# Minibinder mutations at the interface with a plant MADS-box protein

The target was MADS-box transcription factor 23-like isoform X1 from Mesangiospermae, possibly a single domain of it: MARGKIAIRRIDNPASRQVTFSKRKSGLIKKAKELAILCDAQVGVTIFSSTGRLYEYSSSSMKSIFDRYNEEKEHHQLLTPSSAAKLWRTEAERLRQQMEDLQENYRFTYYFFQEHA

The starting minibinder had 85 residues: SNLEMIILLIFFNDGRMIEVLVELVSDDKVKYSLKINGEEKGSKEVDADSDEEDLKEEFAEFLSPYLSPEIIEVLLEAFKLVINQ

Predicted structure:
Amino acid sequence: MARGKIAIRRIDNPASRQVTFSKRKSGLIKKAKELAILCDAQVGVTIFSSTGRLYEYSSSSMKSIFDRYNEEKEHHQLLTPSSAAKLWRTEAERLRQQMEDLQENYRFTYYFFQEHA
Amino acid sequence: SNLEMIILLIFFNDGRMIEVLVELVSDDKVKYSLKINGEEKGSKEVDADSDEEDLKEEFAEFLSPYLSPEIIEVLLEAFKLVINQ
């Protein structure tokens, strides 16, 4: 066997999931930084997590990433830099709002049945 | 409650703009989609419990006409993060 097989699996334990999320987010950002340097590229990353949080990384700034995105899409859509950035965040926020609407039933139920630790 | 997704936006000096969307679309499937300069180039679903080296090969085969090895490493990390949820 030229290589070993290591399955990438979902993690069942909520506390381990939070620690692993932080480590994996740091790993992704590290690789994005390496990509930006090694390929002389501008890199933007937007993460929408299951907890409804939005995380962003940019090799420069998210504004300059979206300024450049808008310039590249000029021929098809006339978007300002702030509109392009808002479009990305609005799509992620729309999905987060849909999840939050569903999760508010869970949060409401959770408050009524919450067990104290 | 699988609304986890990651959007990668990459601008190369040669003028290419690469957009990659990585999302957990079910309990056991991850979808990744590629656009180059705004044009959809393809998408693929893979098992969430896929082997890491098999994923690297799949990313390389699917994306190598368009993407560098460094992007493959970013995609692997994005895959790991999106299934963390």

The site centred on a target strand running from Q42 to S49, which the binder's first strand joined through backbone hydrogen bonds. On one side, the binder's second helix lay against a target helix carrying F21, R24, L28, K31 and L35. On the other, the binder's sheet met target I65, R68 and Y69.

All structures and outcomes here were computed rather than measured, with effects on binding judged by scoring the interfaces of predicted complexes. Each design was built on and compared with the current lead, meaning the best design up to that point. Residues belong to the binder unless labelled as the target's.

## The paired strand and neighbouring helix

L3M+A78K was predicted to be severely damaging relative to the starting design. L3 had rested against target F48, and A78 had just reached target L28. The variant could not be placed reliably on the target, so its contacts were unknown. A lysine crowded beside that leucine was one possible cause.

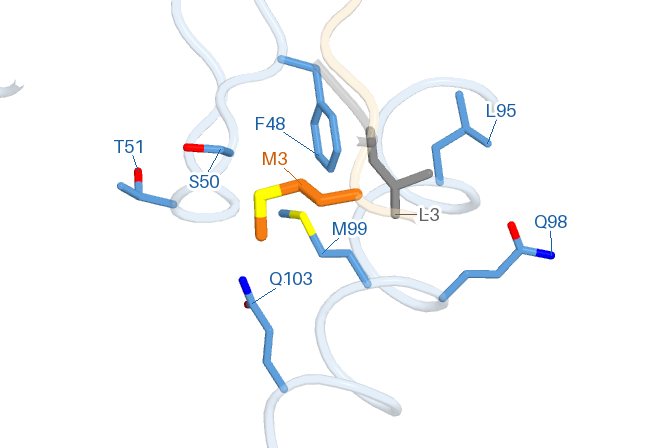
L3M overlaid on the starting pose near target F48 and S50, with the old side chain gray, the new one orange and target residues blue. Only one of the repeated predictions is pictured each time, with dashes for its possible hydrogen bonds; the text goes by what most predictions agree on, which may be fewer bonds.

E19L+L81W was far inferior by the score. L81 had sat among target F21, R24, K25 and I47. Tryptophan gave up target R24 and reached target L28 and Y55, while E70, E73 and E77 each lost a contact, suggesting that the large ring disturbed the helix. L19 only grazed target Y69, though its share in the result could not be separated.

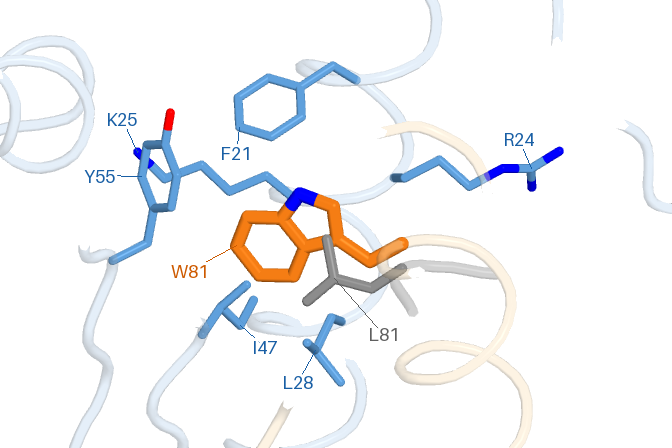
L81W among target F21, R24, K25, L28, I47 and Y55.

F11I+A48V was predicted to be advantageous and became the current lead. Isoleucine kept the backbone bond to target Q42 and the packing against target I65, R68 and Y69, although it no longer packed on that glutamine. V48 came lightly against target I8, R9 and R10. Elsewhere, L9 reached target F66 and N13 gained a backbone hydrogen bond to target R68. Isoleucine's preference for strands may have helped, but either mutation could have been responsible.

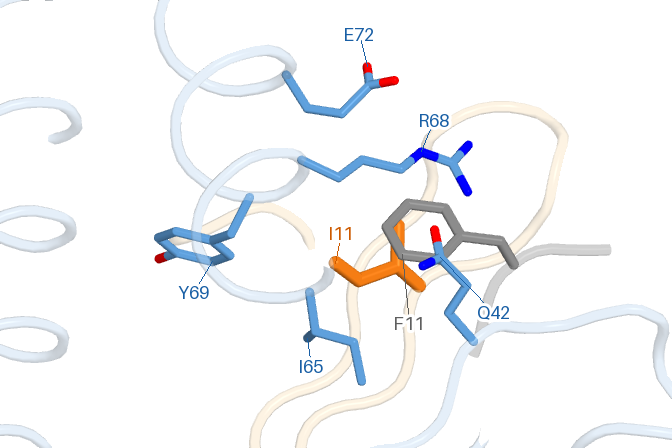
F11I beside target Q42, I65, R68 and Y69.

F12Y was predicted to be tolerated, with no real gain, and was not kept. F12 had lain against target C39 and A41. Tyrosine instead paired with the backbone of target Q42, previously the partner of I11, and packed against target I65 and R68. The strand had apparently slipped by one residue, trading old contacts for new ones of similar worth.

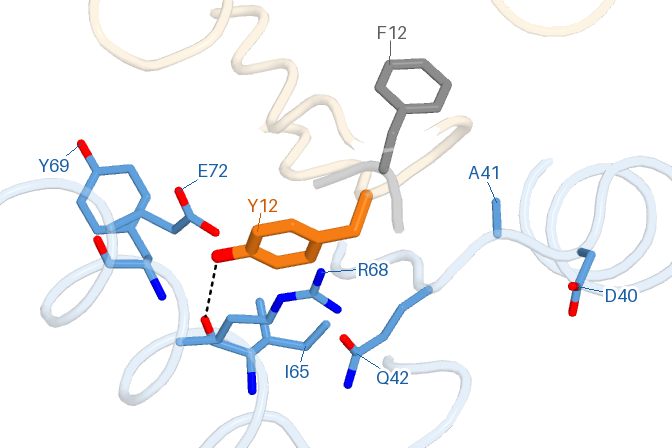
F12Y near target A41, Q42, I65, R68 and Y69.

I6K was superior by the score and was carried forward. I6 had packed against target L28 and I47, whereas lysine lay along target F48 and took over its backbone bond from M5. The strand pairing had moved by one residue, a change of register that turned side chains toward the opposite face of the sheet. I7 now met target L28 and I47, I11 faced target L35 and V43, and I10 and F12 faced target I65 and Y69. Lysine may have favored this arrangement because it kept its charge out of the hydrophobic site.

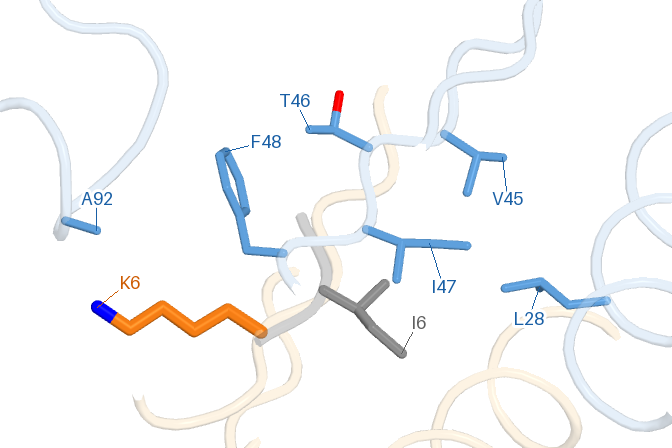
I6K with target L28, T46, I47 and F48.

## The two faces of the shared sheet

I11H+L21M+L81M was predicted to be highly damaging. Histidine held on to target L35 but lost target V43, and the pose moved. M81 kept all of leucine's partners and added target L28, while M21 lost only a faint contact with target E91. A polar ring in the hydrophobic site at position 11 seemed the likeliest cause, though it was not tested alone.

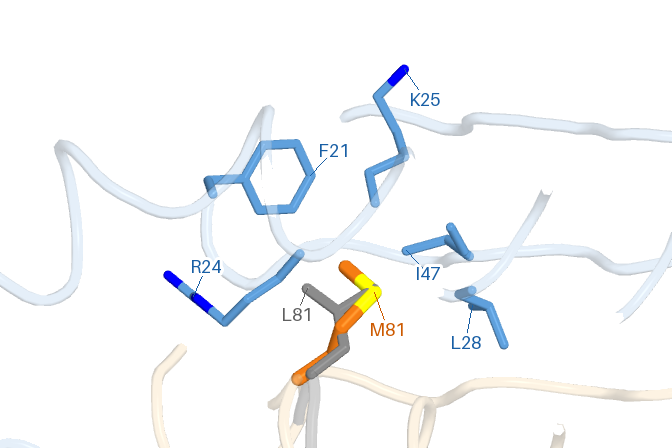
L81M surrounded by target F21, R24, K25, L28 and I47.

L3S+I7W+N37H came out far inferior to the current lead by the score. I7 had bridged target L28 and I47, but tryptophan reached only the latter, and M5 came away from target F21. Both loop positions had marginal contacts before and after, so a poor fit of the bulky ring was a reasonable inference.

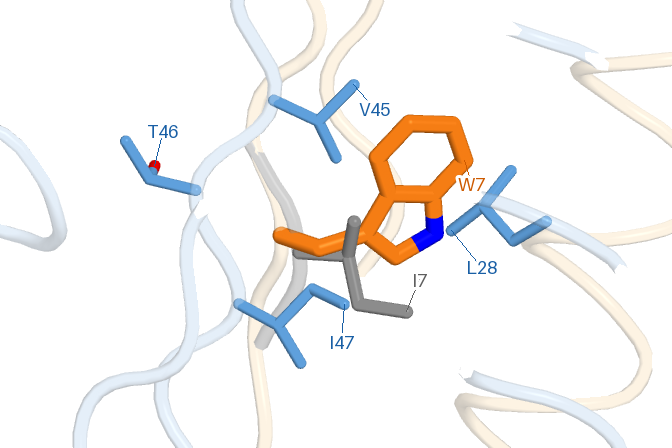
I7W near target L28, V45 and I47.

For I10L+I11H, the prediction was again severely damaging. L10 preserved the backbone bond to target G44 but left target I65, F66 and Y69, meeting target W88 in a shifted pose. H11 exchanged target V43 for target A41. Both mutations removed a beta-branched side chain, the kind that suits a strand, and together they altered packing on both faces of the sheet.

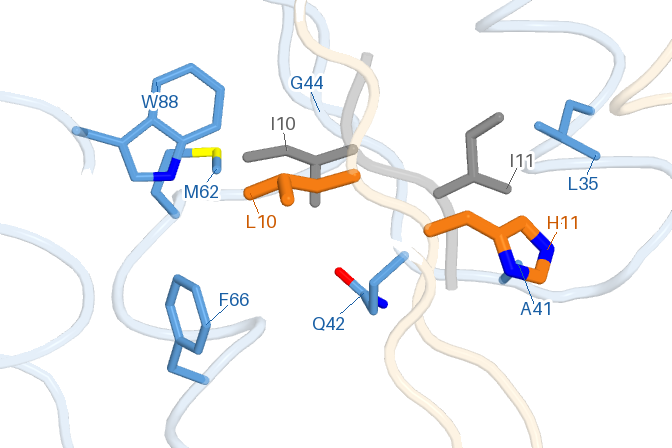
I10L+I11H with target L35, A41, G44, F66 and W88.

## The rim and the end of the paired strand

D51Q was neutral by the score, leaving the current lead in place. Aspartate had only brushed target K5, and glutamine made no consistent contact, so removing the charge probably gave up little.

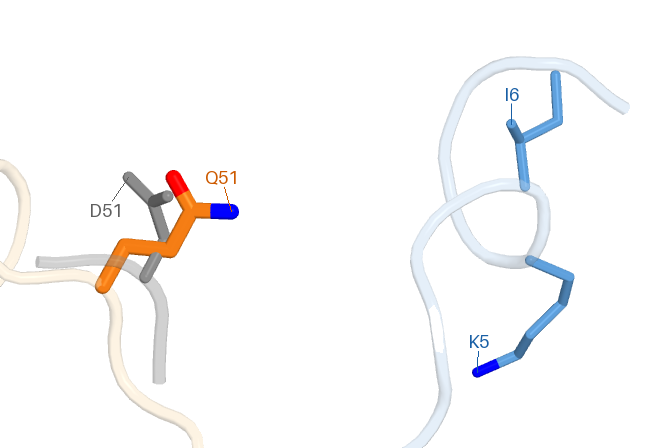
D51Q near target K5 and I6.

N84Y was predicted to be tolerated but was not adopted. Asparagine had hydrogen-bonded to the backbone of target R17 and packed against target T20 and F21. Tyrosine replaced these interactions with packing on target I11, apparently an even exchange.

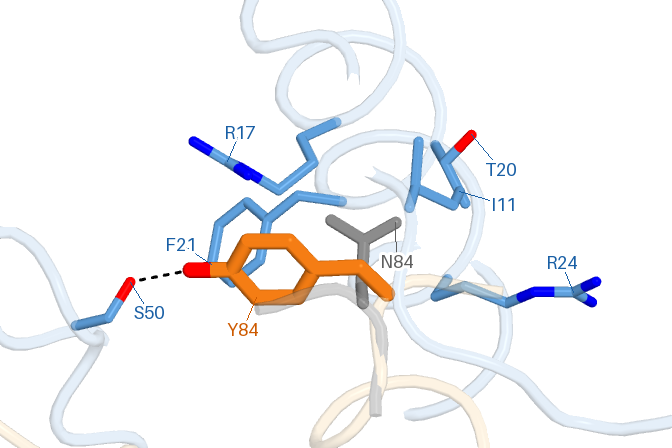
N84Y among target I11, R17, T20 and F21.

F12D+D51W was inferior by the score. Aspartate retained the backbone bond to target Q42 but lost all of the ring's packing against target Q42, I65, R68, Y69 and E72. The pose shifted, and I10 and M17 also lost target Y69. W51 gained contacts with target K5, I6 and A7, but these seemingly did not make up for uncovering the patch around the phenylalanine.

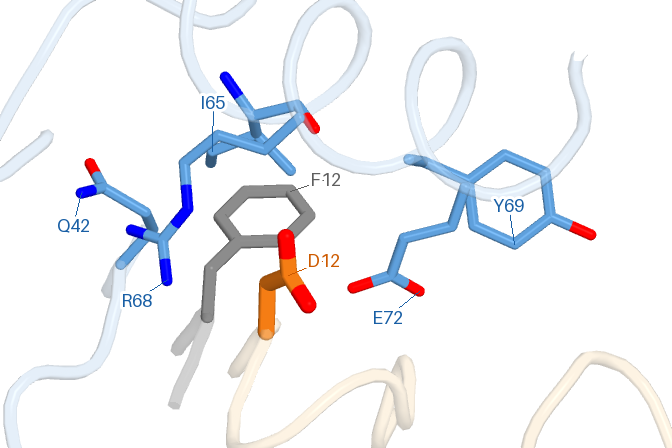
F12D beside target Q42, I65, R68, Y69 and E72.

## The second helix and adjoining sheet

L76S left the score essentially unchanged and was not kept. Neither leucine nor serine made steady contact with the target, which probably explained why a large change in chemistry mattered so little.

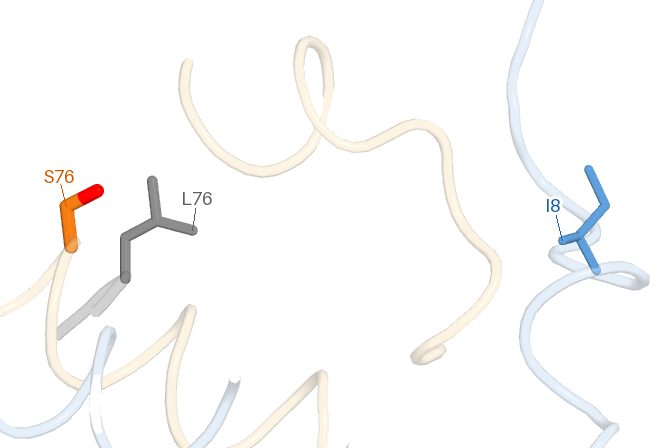
L76S shown with target I8.

K80Q was predicted to be tolerated, without displacing the current lead. K80 had made a backbone hydrogen bond with target R24, and glutamine both hydrogen-bonded to that arginine and packed against it. Removing a positive charge beside it brought no evident benefit.

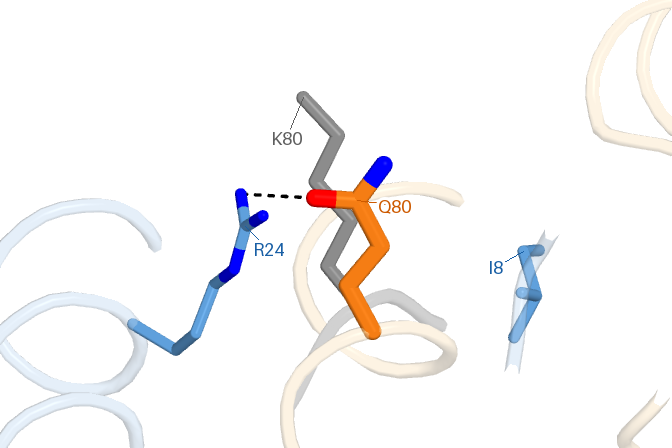
K80Q with target I8 and R24.

I11Y+D51Y+L81D was predicted to be very damaging. D81 formed a salt bridge with target R24 but lost target K25 and I47, and along the same helix I71 and A78 lost target L35 and L28, respectively. Y11 kept isoleucine's partners, and Y51 lay against target K5 and A7. Partly burying a carboxylate can cost more than a salt bridge returns, although the larger residue at position 11 may also have hurt.

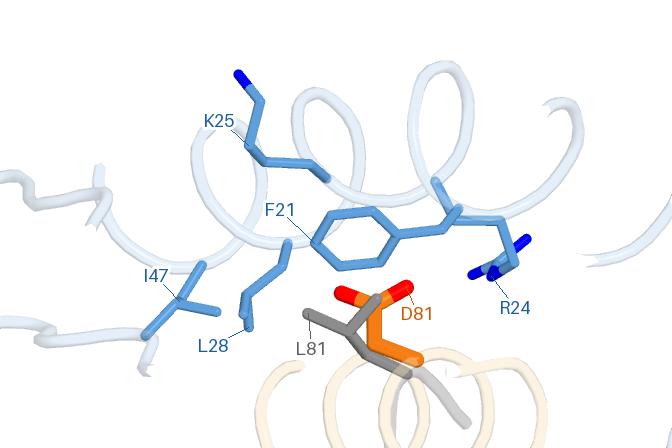
L81D among target F21, R24, K25 and I47.

L8P+E70D+L81V was inferior to the current lead by the score. P8 retained a backbone bond to target T46 and added packing on target T46, F48 and F112. D70 still touched target C39, while V81 exchanged target K25 and I47 for target L28. Proline lacks an amide hydrogen and fits poorly within strands, and valine has less reach than leucine, so either could have contributed.

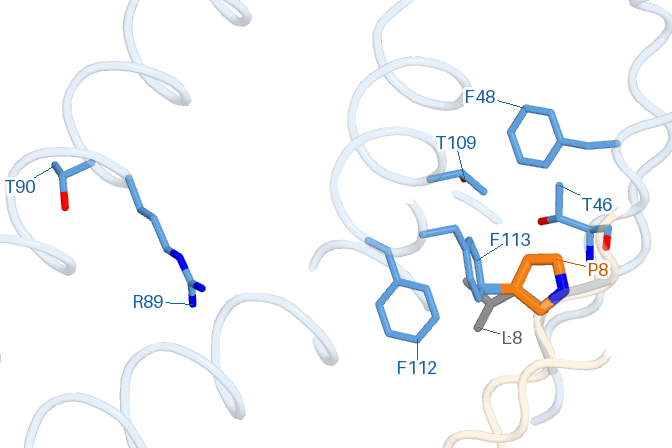
L8P near target T46, F48 and F112.

I11L+M17I was predicted to be strongly damaging. The direct contacts did not explain this, since L11 still met target L35 and V43, and I17 still met target Y69 and E72. Elsewhere, N13, E77 and A78 lost packing while N84 gained contacts. Side-chain shape may have mattered here even with hydrophobic character preserved.

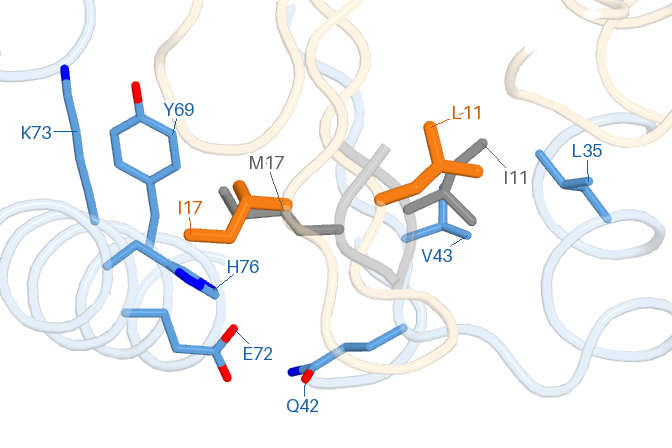
I11L+M17I with target L35, V43, Y69 and E72.

## Around the target's N-terminal segment

D27G+L55F was level with the current lead by the score and was not carried forward. Glycine removed a salt bridge to target R10, while phenylalanine reached target I6 from a position that had made no regular contact. The pose shifted, and the loss and gain may have cancelled.

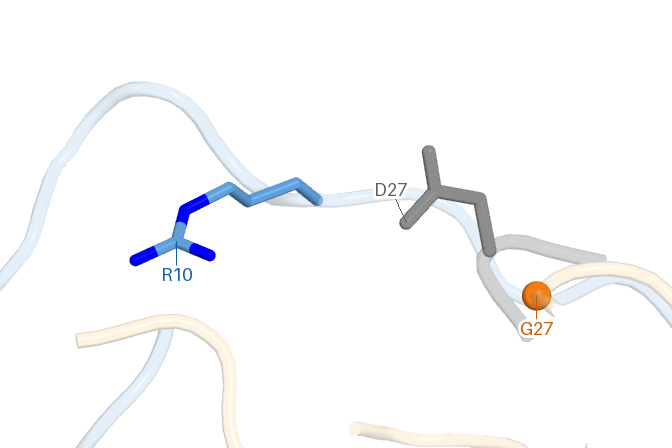
D27G beside target R10.

L55Y was predicted to be tolerated, again leaving the current lead unchanged. Like leucine, tyrosine found no lasting partner on the target. In the altered pose, N84 moved its packing from target T20 to target R24, and E77 lost target K31, with little net effect.

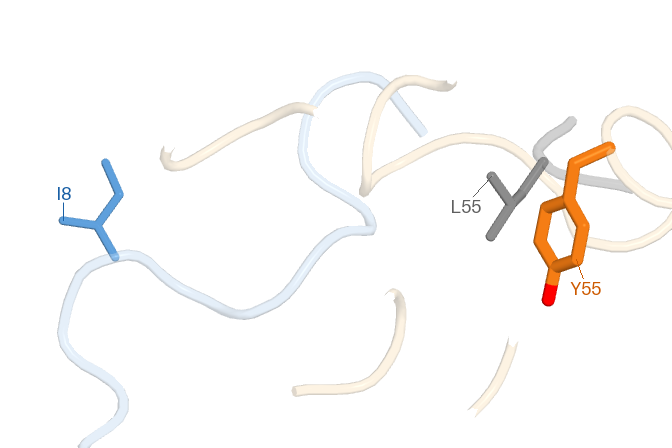
L55Y shown with target I8.

E4L+L24R+V48A was predicted to be advantageous and became the current lead. The mutated residues offered little explanation. L4 lost a faint contact with target F48, the restored A48 only skimmed target I8, R9 and R10, and the binder's new R24 sat close to target R10, a like charge. The gains appeared elsewhere, as L3 paired with the backbone of target S50 and D49 formed a salt bridge with target R9. These may have outweighed contacts lost by E77, L81 and Q85, but no single mutation could be credited.

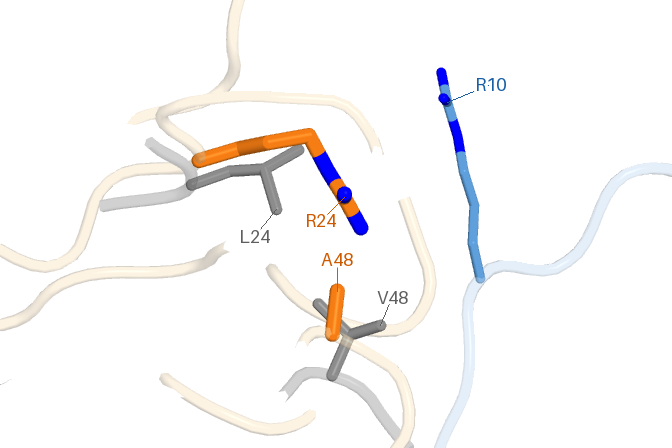
L24R+V48A near target R10.

## The interface as a whole

That design was the best overall and far superior to the start by the score. With position 48 back to alanine, it differed from the start by E4L+I6K+F11I+L24R.

Its sequence was: SNLLMKILLIIFNDGRMIEVLVERVSDDKVKYSLKINGEEKGSKEVDADSDEEDLKEEFAEFLSPYLSPEIIEVLLEAFKLVINQ

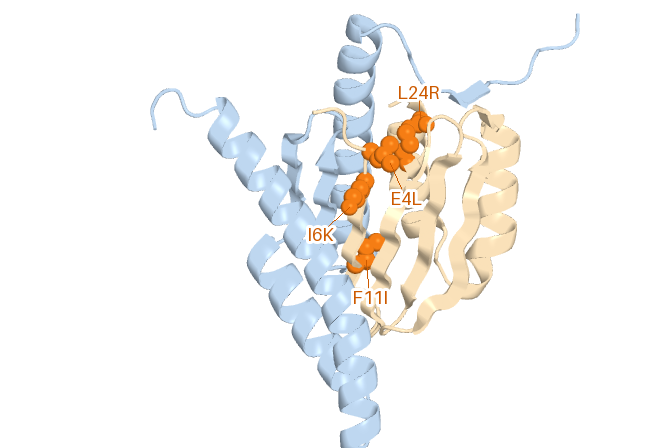
The final complex, with the target pale blue, the binder pale orange and side chains that differ from the start as orange spheres.

The predictions favored a binder that extended the target's sheet, with the backbones of K6, L8, I10 and F12 paired to target F48, T46, G44 and Q42. Lysine was preferred to isoleucine at position 6, but both faces of the strand otherwise called for hydrophobic side chains. On one face, I7 fitted against target L28 and I47, and I11 against target L35 and V43. On the other, I10 and an aromatic ring at position 12 covered target I65 and Y69, with M17 alongside.

On the second helix, the favored designs had small or medium aliphatic residues at positions 71, 74 and 78, and leucine at 81 against target F21 and the stems of target R24 and K25. In the best model, acidic D27, D49 and E73 formed salt bridges with target R10, R9 and K31, and the backbones of S50, E52, I83 and N84 held the target's N-terminal segment. Positions 51, 55, 76, 80 and 84 each accepted a single substitution with little predicted effect.

The predictions went against designs that replaced isoleucine at 7, 10 or 11 in the final register, replaced leucine at 81, put proline in the paired strand, or placed a charge at 12 or 78. Those mutations always came with others, so each warning remained an inference. The most consistent pattern was to keep I11 and L81, since every design that replaced either was inferior by the score, even when the substitute was another aliphatic residue.